The target was a DUF6985 domain-containing protein from Bacteroidales.

Target sequence: MEDKVFGNLTFNHGWIKKEAISLWGKNYNLDIRTSSYPNQEPNEKQREAYKCFKSSISAIDEETQVKLAQFISDDPDSEISGSLEWVMNEFPEHVQPEEILFFQDGSYAIECCTDWNEDGISILINNKEVMIGYSDELLDRKI

Starting minibinder: MATREEIIRIFEDYNREQGEDVQVTEEQIDRLVGEPLEDVRSFLLVKYYRLYKREKREGEGRQ

Predicted complex (target, then binder):
Amino acid sequence: MEDKVFGNLTFNHGWIKKEAISLWGKNYNLDIRTSSYPNQEPNEKQREAYKCFKSSISAIDEETQVKLAQFISDDPDSEISGSLEWVMNEFPEHVQPEEILFFQDGSYAIECCTDWNEDGISILINNKEVMIGYSDELLDRKI
Amino acid sequence: MATREEIIRIFEDYNREQGEDVQVTEEQIDRLVGEPLEDVRSFLLVKYYRLYKREKREGEGRQ
Repeated sequence: MEDKVFGNLTFNHGWIKKEAISLWGKNYNLDIRTSSYPNQEPNEKQREAYKCFKSSISAIDEETQVKLAQFISDDPDSEISGSLEWVMNEFPEHVQPEEILFFQDGSYAIECCTDWNEDGISILINNKEVMIGYSDELLDRKI
Repeated sequence: MATREEIIRIFEDYNREQGEDVQVTEEQIDRLVGEPLEDVRSFLLVKYYRLYKREKREGEGRQ
């Protein structure tokens, strides 16, 4: 389908496309996905969230890098420790974003894989508030 | 606003439609009672997405 804001999308558990995004000092070819039923276009809240993400990406990059590094440092299972600045520069070897998922309420999550937790990490962004957690725990409590 | 019965029906109907068996726990139902039906439907989508991602990851790891 062709969406007026997202552009050209295909359906696979939501509307999806690939987009090159720079985060945390690296370039990634991410999935951009809307949480949608097959016969449902992206809604206006999802469209506004995407536009806001694109216009605010530098601020999101900076804040999420710090908060993700803190989350990783606080979890001994990661086996990643050091000064905050060192962890901020090291973690991209262990955690990579794969997708940005836009929810129907206009919030969105950067979905990341890790090399120590198969669940992955979600960075949930709602009205500029950033929450980080392992994906099943964080997304299961969303609502 | 969602009742317990409406939540169960929404999950059962979509599971039947998709040929899946995504489960909703009693704790999740308790949290969804009283929410708008749109939010229940949105939560169902998230559950389906998470199932898809887990199955895709497990399929890759079993190679």

All structures and binding effects described here were computed rather than measured.

Round 1 made the substitution R50M in the binder's third helix, where Arg50 had formed salt bridges with the target's Glu111, Asp119 and Asp136. Under R50M, predicted binding was better, and the variant became the baseline. Met50 lay against the target's Asp136, Leu139 and Asp140, and neighboring Tyr49 reached the target's Glu111 and Leu139. Nonpolar contact around Leu139 may have compensated for the lost salt bridges, whose charges are costly to strip of water.

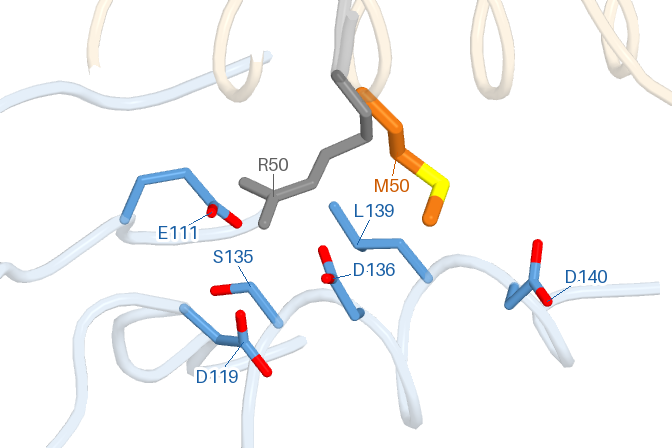
R50M beside target Glu111, Asp119, Asp136 and Leu139, with the old side chain gray, the new one orange and target residues blue. These views use one predicted model apiece and draw its polar contacts as dashes; a bond that most other predictions lack is treated as absent in the text.

Round 2 tried V33A, at a binder loop position with no steady target contact. The variant was predicted to bind less tightly than the baseline and was dropped. Ala33 made no contact either, but binder Tyr49 lost the target's Glu111 and Leu139. Valine may have helped hold the helices in position.

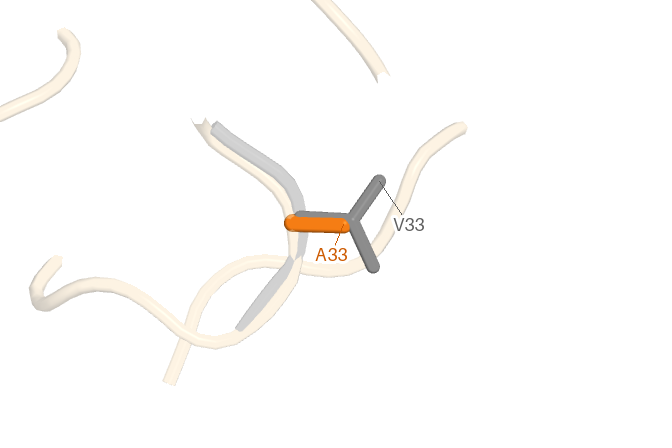
V33A, with no target residue close enough to draw.

Round 3 combined D39R, Y48D and E55K in the third helix. Of the old residues, only Tyr48 had engaged the target, touching and hydrogen-bonding to His13. The computed effect was favorable, and this became the baseline. Arg39 rested against the target's Ile143, Asp48 kept a hydrogen bond to His13, and Lys55 made no steady contact. The added positive charge may have suited this acidic target, though no substitution could be credited alone.

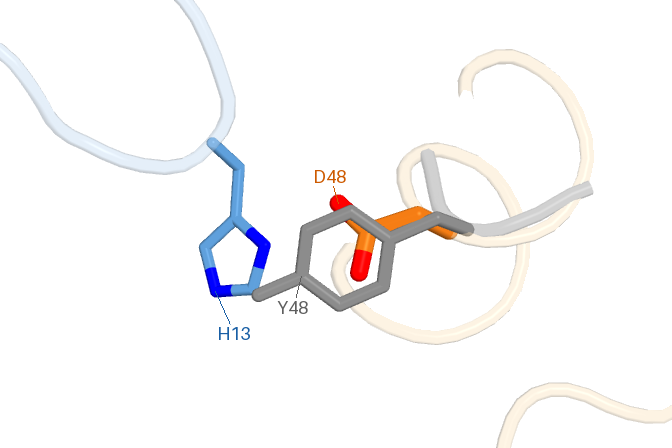
Y48D beside target His13.

Round 4 tested R39M, F43Y and L45R. Binder Arg39 and Phe43 had touched the target's Ile143, and Leu45 its Ser36 and Tyr37. Under these substitutions, predicted binding was worse. The contacts persisted, and Tyr43 and Arg45 added hydrogen bonds to the target's Asp140 and Ser36 backbone, respectively. Those bonds may not have repaid the cost of putting polar groups into nonpolar contacts.

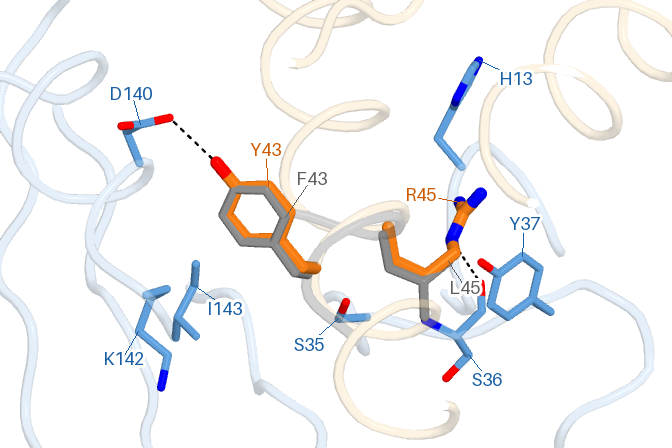
L45R and F43Y near target Ser36, Tyr37, Asp140 and Ile143.

Round 5 introduced D48Y, Y49F and M50N. Binder Asp48 had bonded to the target's His13, Tyr49 had touched its Arg33, Leu101, Glu111 and Leu139 while hydrogen-bonding to Glu99, and Met50 had met Asp136 and Leu139. The variant was predicted to bind far less tightly than the baseline. Tyr48 still bonded to His13, but Phe49 lost the Glu99 bond and the Leu139 contact, and Asn50 only grazed the target. Removing the hydroxyl and shortening residue 50 could both have contributed.

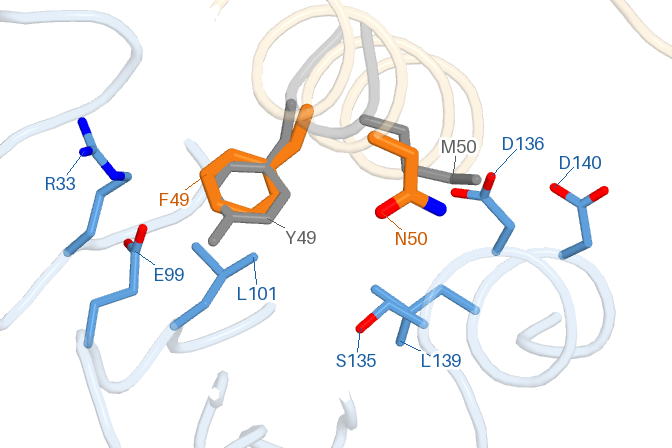
Y49F and M50N near target Arg33, Glu99, Leu101 and Leu139.

Round 6 brought Y14F, L45Q and K53F. Binder Tyr14 had lain against the target's Tyr37, Leu45 against its Ser36 and Tyr37, and Lys53 had no steady partner. The computed effect was strongly detrimental. Phe14 and Gln45 kept those neighbors and Phe53 reached the target's Glu111, but binder Arg41 lost its backbone hydrogen bond to Tyr37. Polar glutamine may have fitted poorly beside that aromatic ring, although its effect was not isolated.

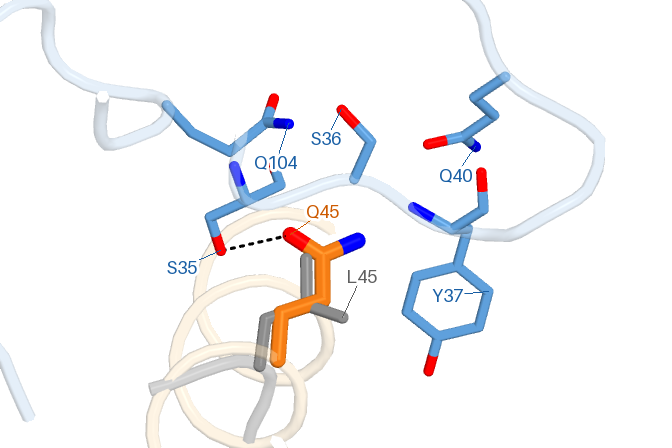
L45Q beside target Ser35, Ser36 and Tyr37.

Round 7 made K56R in the third helix, where lysine had no steady target contact. Predicted binding was essentially unaffected, and the baseline stayed. Arg56 formed a salt bridge with the target's Glu99 but also approached its Arg33, so attraction and repulsion may have canceled.

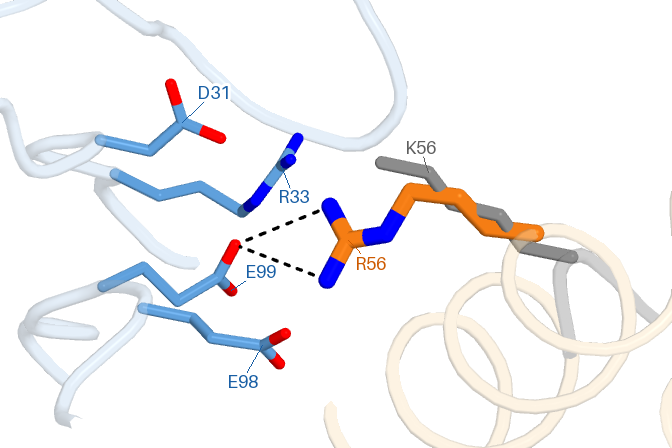
K56R near target Arg33 and Glu99.

Round 8 tried P36A in the loop before the binder's third helix, where proline had no steady target contact. The variant was predicted to bind far less tightly than the baseline. Ala36 also stayed clear, yet binder Tyr14 lost the target's Tyr37, and binder Arg31 and Leu32 lost Ile143. Proline restricts the backbone and probably helped align the helices.

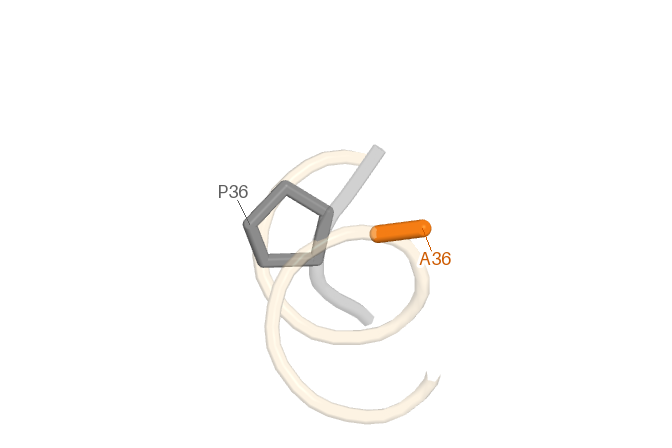
P36A, with no target residue close enough to draw.

Round 9 tested E38T early in the binder's third helix, where glutamate had no steady partner on the target. The computed effect was neutral, and the substitution was not kept. Thr38 found no partner either, suggesting a tolerant position.

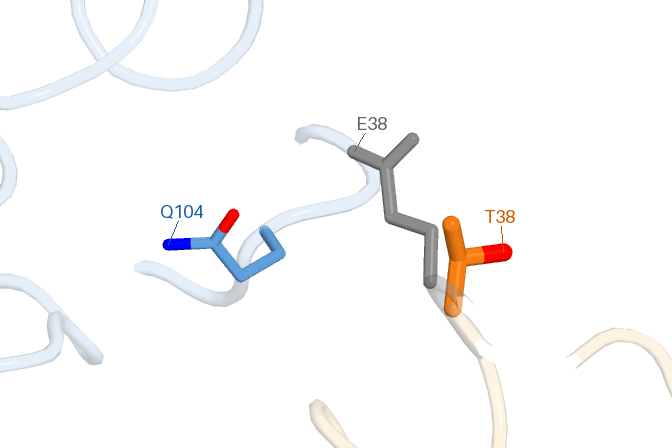
E38T near target Gln104.

Round 10 made I7V in the binder's first helix, away from the target. Under I7V, predicted binding was about the same, and the baseline stayed. Val7 also made no contact, and the fold apparently accommodated the smaller side chain.

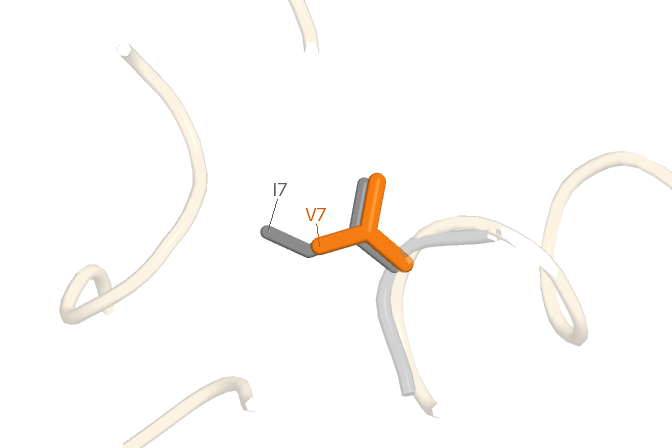
I7V, with no target residue close enough to draw.

Round 11 combined E20A, F43K and M50F. Binder Glu20 had brushed the target's His13, Phe43 had met its Ile143, and Met50 its Asp136 and Leu139. The variant was predicted to bind less tightly than the baseline. Ala20 made no contact, Lys43 formed a salt bridge with the target's Asp140, and Phe50 lay against its Ser135 and Leu139. Binder Arg31 and Leu32 lost Ile143, so weaker nonpolar cover there was one possible cause.

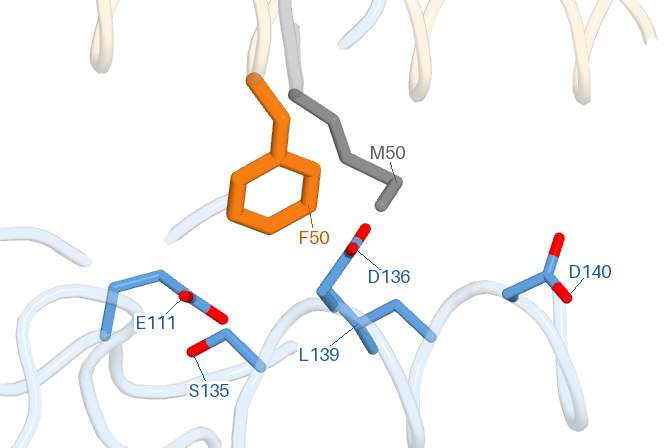
M50F near target Ser135, Asp136 and Leu139.

Round 12 introduced L32I, R39W and M50R. Binder Leu32 and Arg39 had touched the target's Ile143, and Met50 its Asp136 and Leu139. The computed effect was neutral, and the set was not kept. Ile32 lost contact, Trp39 only skimmed the target's Lys142, and Arg50 regained salt bridges with its Asp119 and Asp136. The contacts did not explain why restoring arginine carried no apparent cost here.

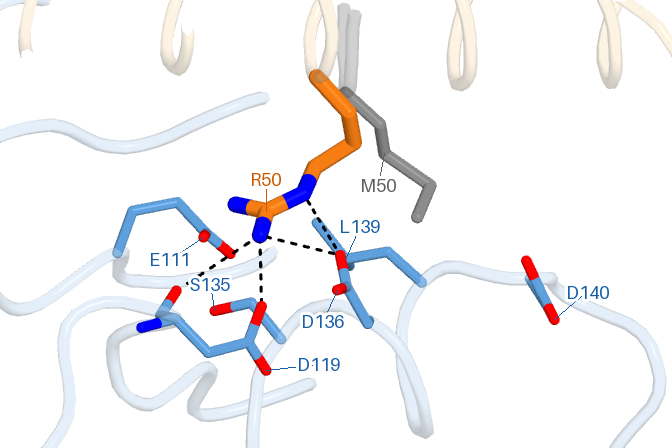
M50R near target Asp119, Ser135 and Asp136.

Round 13 tested R41L, M50F and K53Q. Binder Arg41 had touched the target's Tyr37 and bonded to it through the backbone, Met50 had met Asp136 and Leu139, and Lys53 had no steady partner. Under this set, predicted binding was little changed, and the baseline stayed. Leu41 preserved the Tyr37 interactions, consistent with a backbone bond needing no particular side chain. Phe50 met the target's Glu111, Ser135 and Leu139, and Gln53 hydrogen-bonded to its Glu99. Phe50 thus seemed tolerable, and less likely to explain round 11 alone.

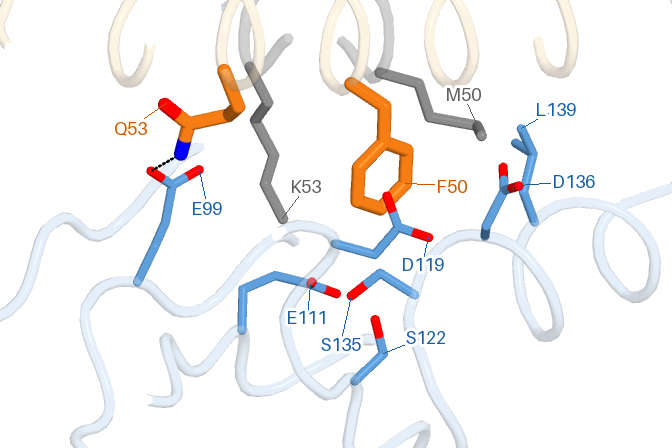
M50F and K53Q near target Glu99, Glu111, Ser135 and Leu139.

Round 14 brought L45Q, R54N and R62Y. Binder Leu45 had rested against the target's Ser36 and Tyr37, Arg54 had grazed its Asp136, and Arg62 had no steady contact. The variant was predicted to bind far less tightly than the baseline. Gln45 kept its neighbors, while Asn54 and Tyr62 made no steady contact. As in round 6, binder Arg41 lost its bond to Tyr37, which cast suspicion on Gln45, though the loss of positive charge could also have mattered.

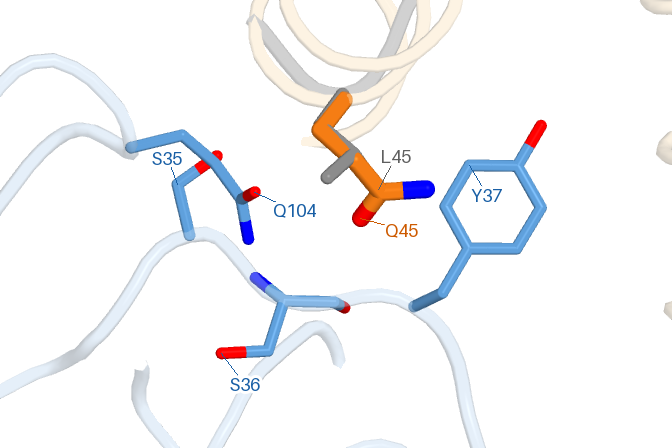
L45Q near target Ser36, Tyr37 and Gln104.

Round 15 made Q63K at the binder's C-terminus, which had no steady target contact. The computed effect was neutral, and the substitution was not kept. Lys63 also stayed clear, probably too distant for its charge to matter.

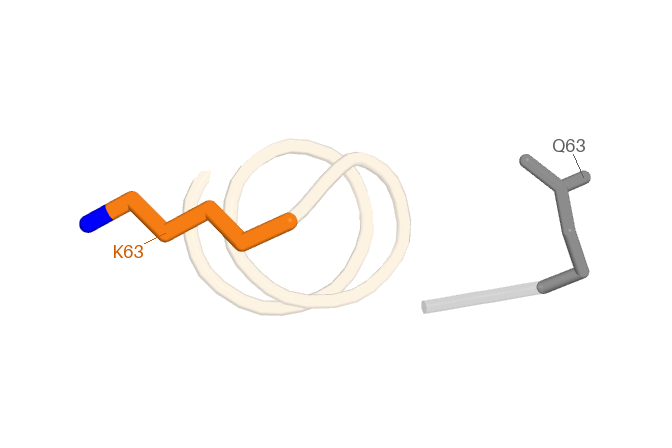
Q63K, with the old binder laid onto the new pose and no target residue close enough to draw.

Round 16 combined S42A, M50K and G61R. Binder Ser42 had touched the target's Gln104, Met50 its Asp136 and Leu139, and Gly61 had no steady partner. Under these substitutions, predicted binding was about the same, and the baseline stayed. Ala42 kept its contact, and Arg61 formed a salt bridge with the target's Glu118. Lys50 retained methionine's neighbors and paired with Asp136, its long carbon chain perhaps standing in for methionine.

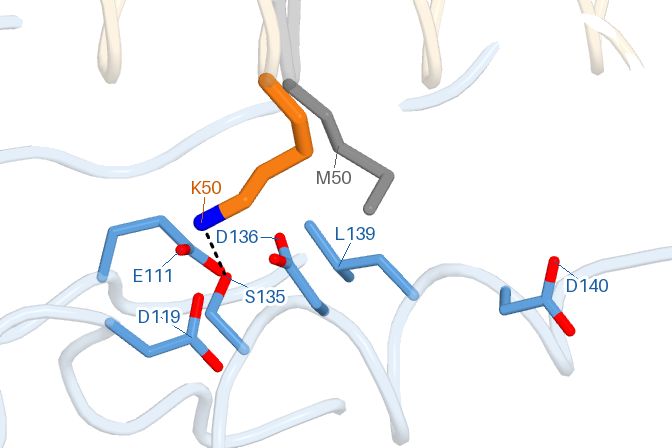
M50K near target Asp136 and Leu139.

The best design overall came from round 3 and carried D39R, Y48D, R50M and E55K. It had a confidently modelled interface and was predicted to bind far better than the starting minibinder.

Final sequence: MATREEIIRIFEDYNREQGEDVQVTEEQIDRLVGEPLERVRSFLLVKDYMLYKRKKREGEGRQ

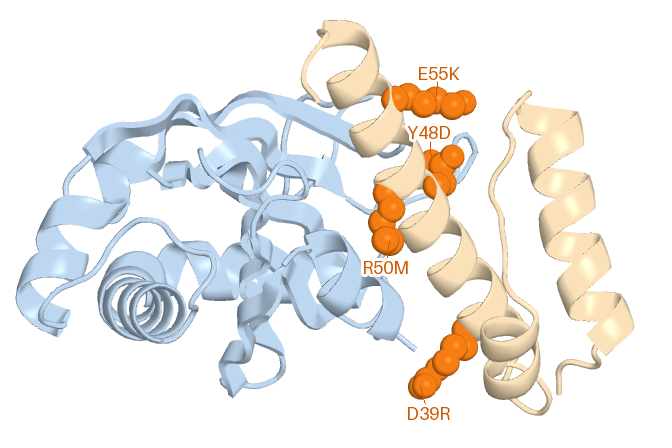
The whole final complex, with the target pale blue, the binder pale orange and side chains that differ from the start as orange spheres.

The predictions favored an interface carried by the binder's third helix. At its center, Tyr49 lay across the target's Arg33, Leu101, Glu111 and Leu139 and hydrogen-bonded to Glu99, while Val46 covered Phe103 and Leu139. Position 50 was best served by a long side chain able to reach Leu139. Methionine beat arginine in the only isolated comparison, although phenylalanine, lysine and arginine each appeared in neutral combinations.

Around that center, the predictions favored nonpolar Leu45 beside the target's Tyr37, supported by binder Tyr14 and the backbone bond from position 41, and Phe43 against the target's Ile143. Both tyrosine and aspartate at position 48 could hydrogen-bond to the target's His13. Binder Val33 and Pro36 were worth keeping despite making no steady contact. The changes to avoid were alanine at either loop position and, on the weaker evidence of combined substitutions, polar replacements at 43 and 45 or Phe49 together with Asn50. Extra salt bridges at the edge of the interface brought no clear predicted gain.